# Reading mutations in a minibinder for a DUF3168 domain protein

The target is a DUF3168 domain-containing protein from Sphingomonas.

Target sequence: MSSPIAAAELGIFDALSAGVTLAPVFQDVPDGTTAPIVILAELSGDPIGGKGSRSLRLSLTVTTEVWQEQRQPILDLQEEVRVAIDGRKLLVDGYEVTMISAGSEARQVGPAQYFGTSTFDGFVTPA

Starting binder sequence: DEEMSDEEILEALDELFEEYEEEGGEKPFSDEEIQNFKEYALKVPRKRRRSLLKAFRSYMRRRRR

Backbone model:
Amino acid sequence: MSSPIAAAELGIFDALSAGVTLAPVFQDVPDGTTAPIVILAELSGDPIGGKGSRSLRLSLTVTTEVWQEQRQPILDLQEEVRVAIDGRKLLVDGYEVTMISAGSEARQVGPAQYFGTSTFDGFVTPA
Amino acid sequence: DEEMSDEEILEALDELFEEYEEEGGEKPFSDEEIQNFKEYALKVPRKRRRSLLKAFRSYMRRRRR
């Protein structure tokens, strides 16, 4: 049985890749890649339950980037990210992963450059 | 994972901008752009800042072209 954090990362990556149509999703972004993009930037887990438990409380950060002067495109991208995983039960490698949106922000960092963060809290448990 | 204080994230950003200039970035950051990155990073919760740095580093590598 794979580790719960590895299963969670695979399940979340697959769900984002399947649900997000406005941009590719990366764990590691190749050099030369242009926006728009979604990055699975960080997934961490804290043990929960008694000894011997394989369950984790999860914290997820997804970043987004759009090279446009207008704000709406990054808001649209962030909505796709949210819909792809928010409140869904993801079954992967004998685990169940559930993530709930904890918020998102977007900021213009340059003339045609928006950055965004979307955060989720959740759990991975043996299925 | 690890929290970054305000000072730690600002120092890390200064290092990223310095690396960008040393690597011959053809699109320099303006003072306003640098300020915007720093202001955003300071608003992000301390435990999320390393994730943000990963994304900023990726962006700077891609901005070069």

All structures and binding outcomes here come from computer models; nothing was measured in a laboratory.

## 1. Y40I and Y59M

Would the Y40I, Y59M mutant be a stronger or a weaker candidate for binding the target than the starting design, the first running best?

Weaker, the model predicts, so both tyrosines stay. In the starting design, Y40 on binder helix 2 lies against target R107 and hydrogen-bonds to T117. Y59 on helix 3 sits among target E65, W67, Q113 and F115, with a hydrogen bond to Q113. Neither replacement gets a reliably modelled position. Isoleucine and methionine are greasy but have no aromatic ring or hydroxyl, which probably matters here, though the pair can't show which loss costs more.

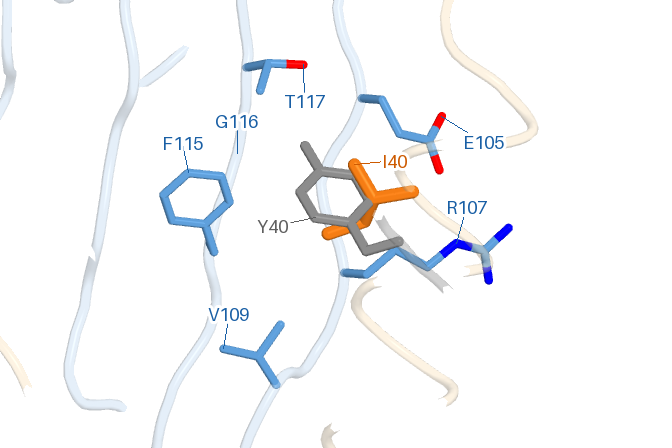
Close-up of Y40I, with the old side chain gray, the new one orange and target residues E105, R107, V109, F115, G116 and T117 blue. Here and below, any dashes link polar atoms that lie close in one sampled model; some don't hold up in repeat predictions, and the text doesn't count them.

## 2. D1A and E33V

Is it true that D1A with E33V would leave binding to the target unaffected?

No, predicted binding would drop, and the running best keeps D1 and E33. D1, in the binder's leading loop, sits near target E42, an unfavorable pairing of like charges. E33, on helix 2, only grazes target V109, G110 and P111. Neither new side chain is placed with confidence. Removing the D1 charge looks sensible on paper, so the contacts don't explain the drop.

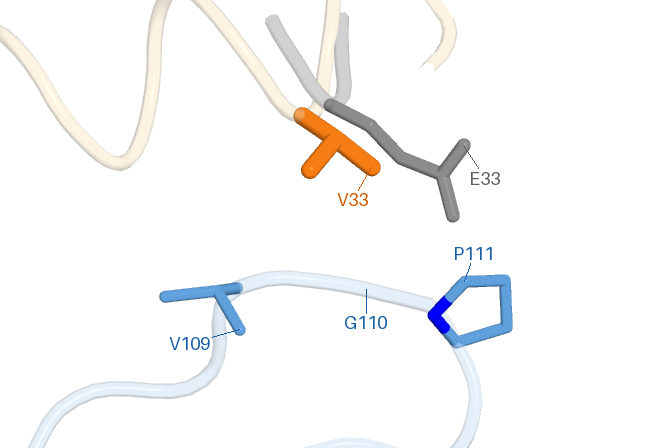
Close-up of E33V beside target residues V109, G110 and P111.

## 3. D1G and S51A

Is D1G with S51A something I'd regret ordering, binding-wise?

No, going by the model: predicted binding improves greatly, and both mutations enter the running best. G1 no longer brings a negative charge near target E42, and its backbone hydrogen-bonds to S44. On helix 3, S51 touched target T61; A51 touches both A41 and T61. Elsewhere, binder Y40 gains a hydrogen bond to the backbone of E105, and binder R48 gains them to S59 and the backbone of L60. Losing the like charge may help, but D1A lost it too, in a weaker mutant, so charge can't be the whole story. The two mutations' shares remain unknown.

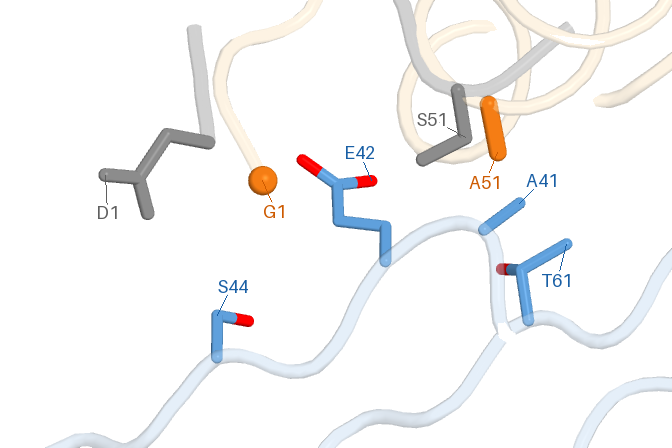
Close-up of S51A and D1G with target residues A41, E42, S44 and T61.

## 4. Y59M

Would the Y59M mutant be a stronger or a weaker candidate for binding the target?

Much weaker, by prediction, so Y59 stays. This time the mutation stands alone. The tyrosine lies against target E65, W67, Q113 and F115, whereas M59 has no dependable modelled position. Methionine is hydrophobic but not aromatic, so the likely loss is a flat ring beside the target's own W67 and F115.

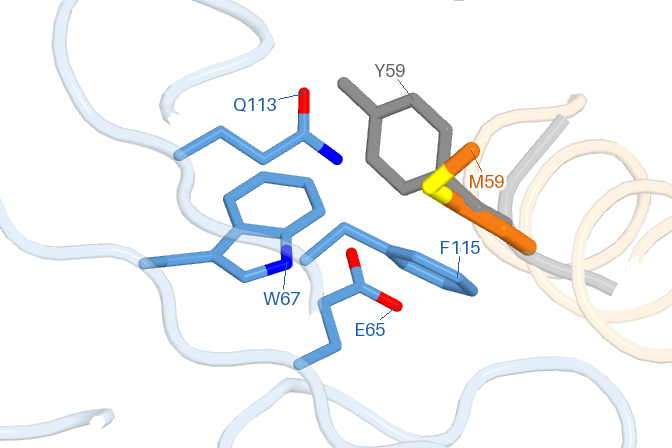
Close-up of Y59M with target residues E65, W67, Q113 and F115.

## 5. R62A

Is it true that R62A would leave binding to the target unaffected?

No, predicted binding would fall sharply, and R62 remains. Near the end of helix 3, this arginine forms a salt bridge with target E65, packs against V29 and T33, and hydrogen-bonds to the backbone of T33. A62 isn't confidently placed. Alanine has neither the charge to pair with E65 nor the length to replace the other contacts, which probably accounts for the loss.

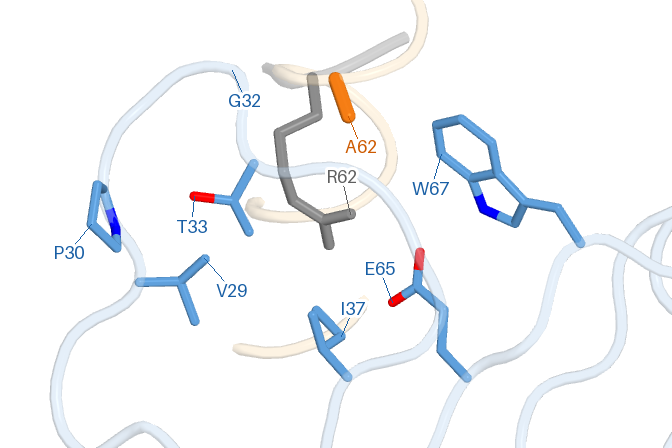
Close-up of R62A with target residues V29, P30, G32, T33, I37, E65 and W67.

## 6. K43S

Is K43S something I'd regret ordering, binding-wise?

No, it improves predicted binding, and S43 joins the running best. K43, at the end of helix 2, sat close to target R107, positive beside positive. S43 hydrogen-bonds to R107 instead. The gain comes even though binder E39 loses its salt bridge with R107 and Y40 its hydrogen bond to the backbone of E105. Relief from charge repulsion is the likeliest reason.

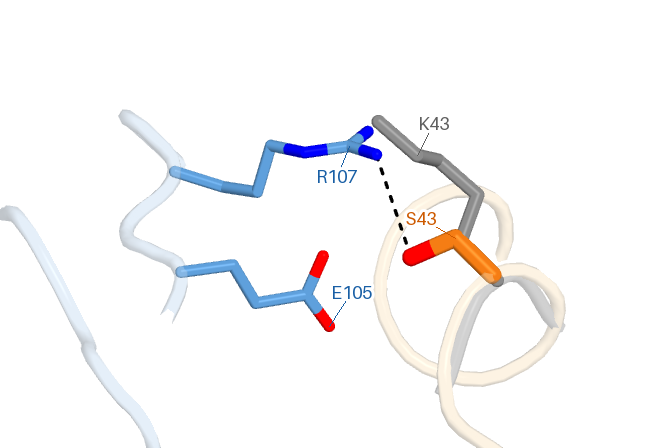
Close-up of K43S with target residues E105 and R107.

## 7. S43K and R48F

Would the S43K, R48F mutant be a stronger or a weaker candidate for binding the target?

Far weaker, the model expects, so S43 and R48 stay. S43K restores the lysine near target R107, giving up the serine's hydrogen bond. R48, on helix 3, forms a salt bridge with target D121, hydrogen-bonds to T61 and the backbone of L60, and packs on T119. Neither new side chain has a trustworthy position. Phenylalanine can't make the arginine's polar contacts, and lysine brings back the like charge; either could contribute.

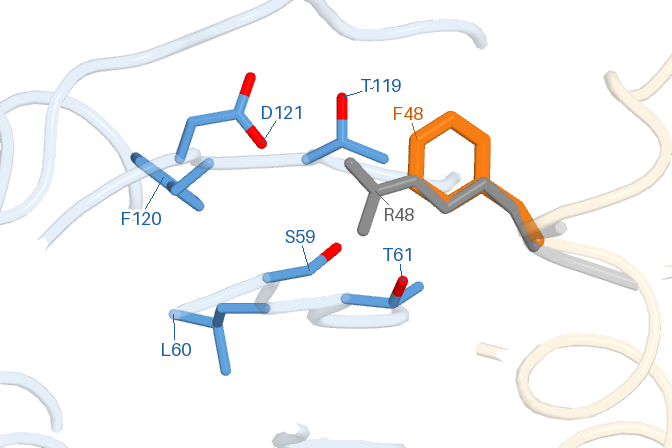
Close-up of R48F with target residues S59, L60, T61, T119, F120 and D121.

## 8. R48K

Is it true that R48K would leave binding to the target unaffected?

Yes, predicted binding is essentially unchanged, and the running best keeps R48. K48 still packs on target T119 but loses the arginine's salt bridge with D121 and its hydrogen bonds to T61 and the backbone of L60. With so much gone at so little cost, those polar contacts probably contribute less than they appear to.

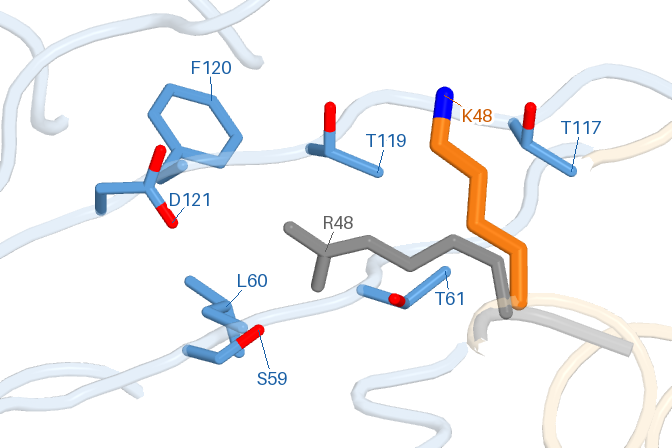
Close-up of R48K with target residues S59, L60, T61, T117, T119, F120 and D121.

## 9. E33L and V44I

Is E33L with V44I something I'd regret ordering, binding-wise?

Probably; predicted binding gets worse, and E33 and V44 stay. Yet the contacts look richer: L33 packs on target V109, which E33 merely grazed, and I44, in the loop after helix 2, packs on E105, where V44 had only a faint touch. Binder R48 and R63 also gain contacts, with T119 and W67, while A51 loses its packing on A41. That one loss hardly explains the result, so the cause stays open.

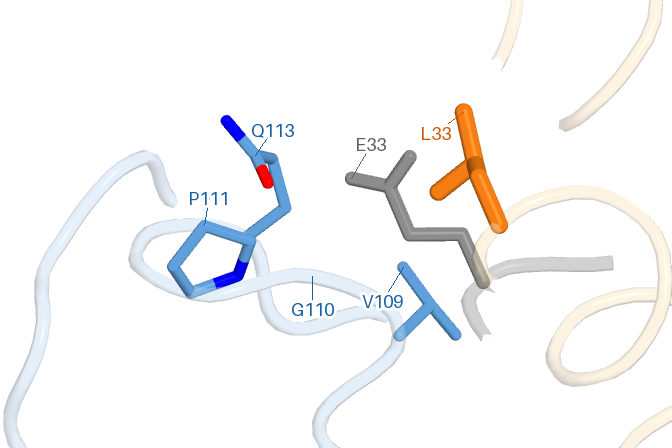
Close-up of E33L with target residues V109, G110, P111 and Q113.

## 10. E39S and R48S

Would the E39S, R48S mutant be a stronger or a weaker candidate for binding the target?

Stronger, it seems from the model, and both serines enter the running best. E39, on helix 2, had no steady contact left, and S39 just brushes target R107. S48 gives up the arginine's salt bridge with D121 and its packing on T119, but keeps a hydrogen bond to T61 and packs on it. Meanwhile, Y40 regains hydrogen bonds to T117 and the backbone of E105, and V44 now packs on T117. Perhaps the smaller side chains let neighbors settle better, but the credit can't be divided.

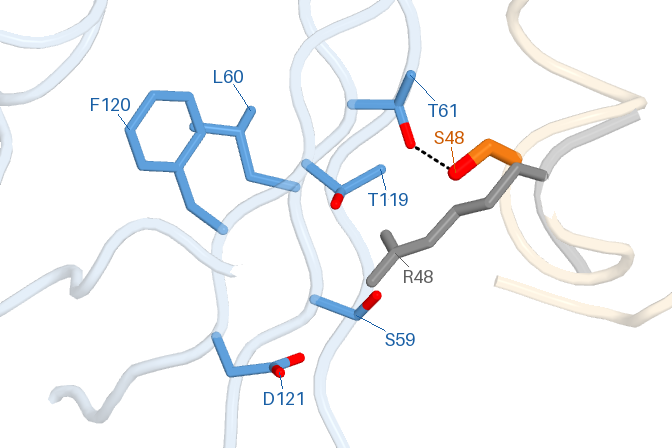
Close-up of R48S with target residues S59, L60, T61, T119, F120 and D121.

## 11. F37P and R61Q

Is it true that F37P with R61Q would leave binding to the target unaffected?

No, predicted binding would drop steeply; F37 and R61 stay. F37, on helix 2, packs on target V109 and F115, while P37 only skims V109. On helix 3, R61 has a salt bridge with target D31 that neutral Q61 can't form. Binder N36 and Y40 also lose hydrogen bonds, to the backbone of V109 and to T117. Proline tends to disrupt helices, a plausible cause, but the lost charge pair may matter too.

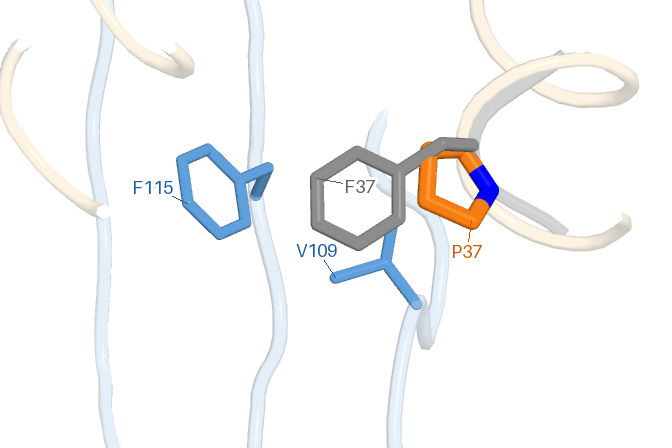
Close-up of F37P with target residues V109 and F115.

## 12. K54I and Y59F

Is K54I with Y59F something I'd regret ordering, binding-wise?

Probably; predicted binding gets worse, and the running best is unchanged. F59 keeps the tyrosine's packing on target E65, W67, Q113 and F115. K54, on helix 3, packs on A41 and hydrogen-bonds to the backbone of Q27; I54 loses that bond and scarcely meets A41. The contacts therefore point toward K54I, since isoleucine can't hydrogen-bond through its side chain, though neither mutation was tried alone here.

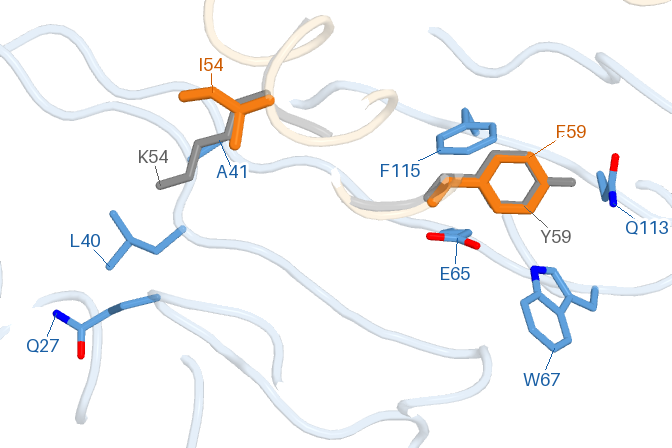
Close-up of Y59F and K54I with target residues Q27, L40, A41, E65, W67 and F115, along with Q113.

## 13. S43Q and A55P

Would the S43Q, A55P mutant be a stronger or a weaker candidate for binding the target?

Weaker, the model suggests, so S43 and A55 stay. Q43 only brushes target E105 and R107, without the serine's hydrogen bond to R107. On helix 3, A55 packs on T63 and F115; P55 swaps F115 for I39 and A41. Binder K54 gains a salt bridge with D28, but N36 and Y40 lose hydrogen bonds to the backbones of V109 and E105. A proline within a helix is a reasonable suspect, not a proven one.

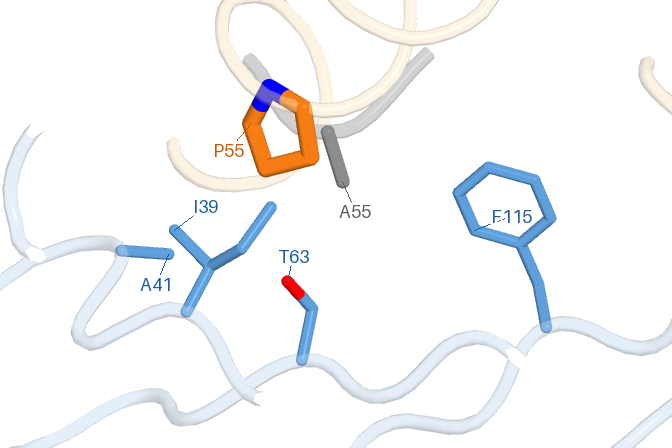
Close-up of A55P with target residues I39, A41, T63 and F115.

## 14. F56Y and S58Y

Is it true that F56Y with S58Y would leave binding to the target unaffected?

Yes, predicted binding is about the same, and F56 and S58 are kept. Both are on helix 3. Y56 packs on target F115 just as F56 did, its ring preserved. Y58 turns a faint touch on V29 into packing on D28 and V29, plus a hydrogen bond to D28. Against that, binder V44 loses its packing on T117 and K54 its hydrogen bond to the backbone of Q27, so gains and losses may cancel.

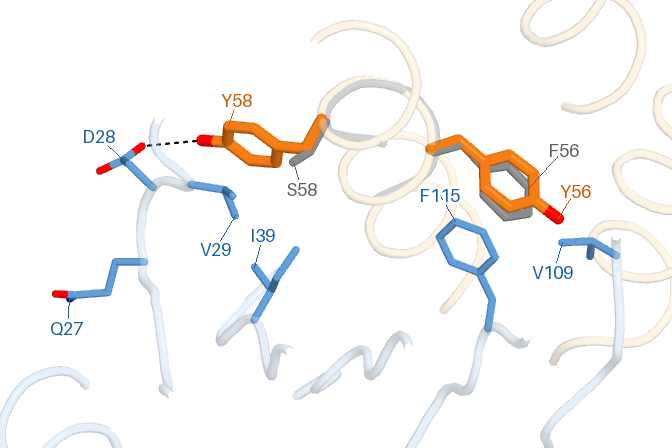
Close-up of S58Y and F56Y with target residues Q27, D28, V29, I39, V109 and F115.

## 15. Y40D

Is Y40D something I'd regret ordering, binding-wise?

Very probably; predicted binding gets far worse, and Y40 stays. The tyrosine packs on target E105, A106, R107 and F115, and hydrogen-bonds to T117 and the backbones of E105 and T117. D40 keeps only packing on R107. Aspartate is small, charged and without a ring, so it can't fill the tyrosine's place, and its negative charge suits nearby E105 poorly. Binder N36, F37 and V44 lose contacts too.

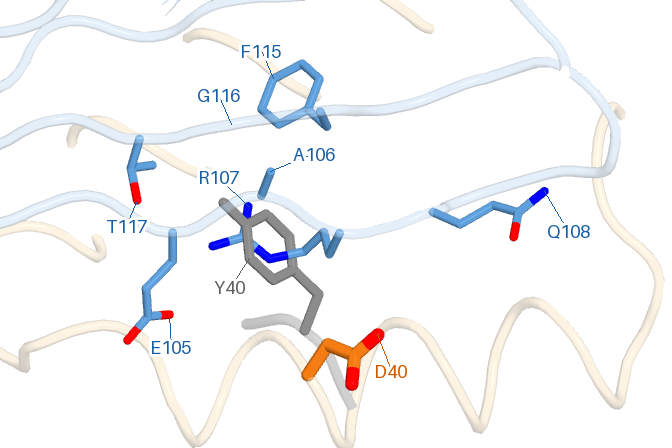
Close-up of Y40D with target residues E105, A106, R107, Q108, F115, G116 and T117.

## 16. G1S and A51T

Would the G1S, A51T mutant be a stronger or a weaker candidate for binding the target?

Weaker, by prediction, so G1 and A51 remain. S1 loses the glycine's backbone hydrogen bond to target S44 and just grazes that residue. T51 still packs on A41 and T61, as alanine did. Binder K54 gains a salt bridge with E42 but loses its contacts with Q27 and A41, while L52 leaves T117. The lost bond at position 1 may matter, but threonine's extra bulk could also contribute.

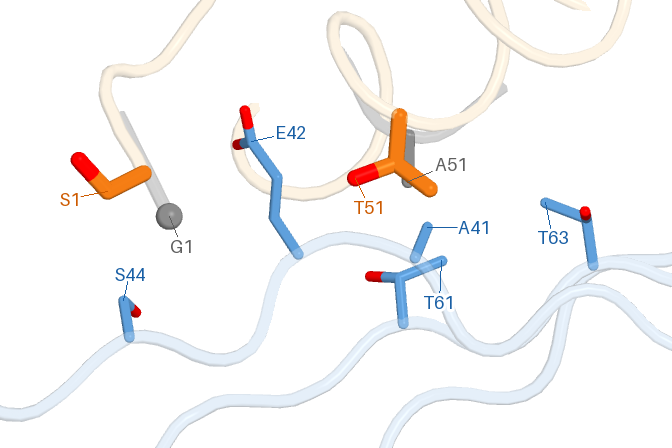
Close-up of A51T and G1S with target residues A41, E42, S44, T61 and T63.

## 17. S43L

Is it true that S43L would leave binding to the target unaffected?

Yes, predicted binding is essentially unaffected, and S43 is kept. L43 trades the serine's hydrogen bond to target R107 for packing on E105. Both side chains are uncharged, so the absence of a positive charge near R107 probably matters more than that particular hydrogen bond.

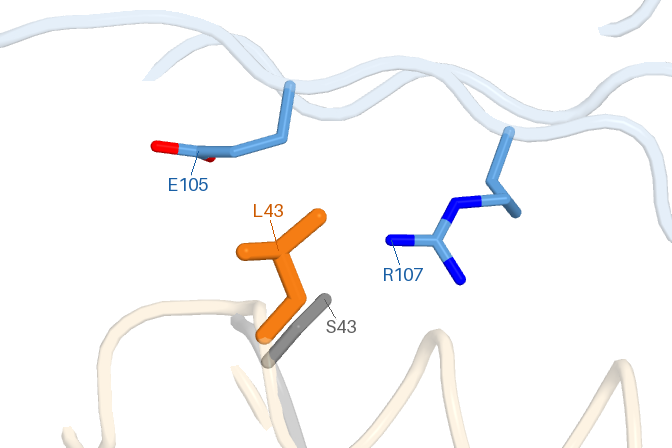
Close-up of S43L with target residues E105 and R107.

## The overall best

The E39S, R48S mutant remains the overall best. It also carries D1G, S51A and K43S, and its predicted binding is far better than the starting design's.

Final binder sequence: GEEMSDEEILEALDELFEEYEEEGGEKPFSDEEIQNFKSYALSVPRKSRRALLKAFRSYMRRRRR

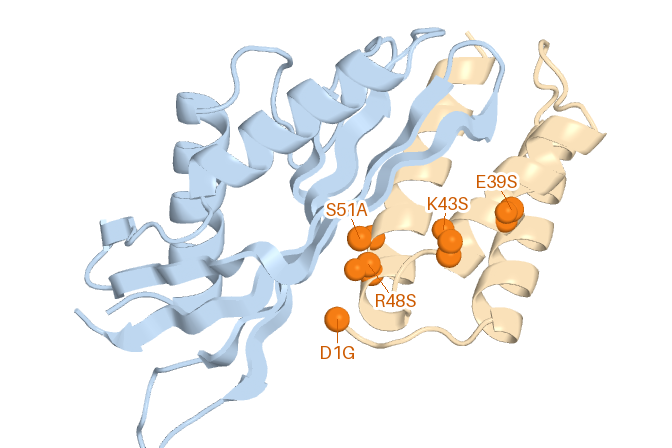
The whole final complex, with the target pale blue, the binder pale orange and side chains that differ from the start shown as orange spheres.

## What this target wants from a binder

The predictions favor aromatic side chains at binder positions 40 and 59. Y40 reaches target E105, R107, F115 and T117, and aspartate there is very costly. Position 59 needs a ring beside W67 and F115: methionine fails badly, while phenylalanine keeps the contacts, though it was tried only alongside K54I. Position 56 appears to accept either phenylalanine or tyrosine against F115.

Charge should complement the target. R62 pairs with E65, and losing it is very costly. R61 pairs with D31 and seems worth keeping, though its only replacement came with F37P. Near R107, position 43 favors an uncharged side chain: serine beats lysine, and leucine matches serine. Position 48 is more forgiving, since lysine equals arginine and serine appears in the best design.

Small residues suit positions 1 and 51, where G1 and A51 arrived together and did worse when replaced together. K54 looks useful for reaching Q27 and A41. Avoiding proline at helix positions 37 and 55 is prudent, though both were tested only in pairs. Finally, extra contacts alone are a poor guide: swapping E33 and V44 for larger hydrophobic residues added packing, yet weakened predicted binding.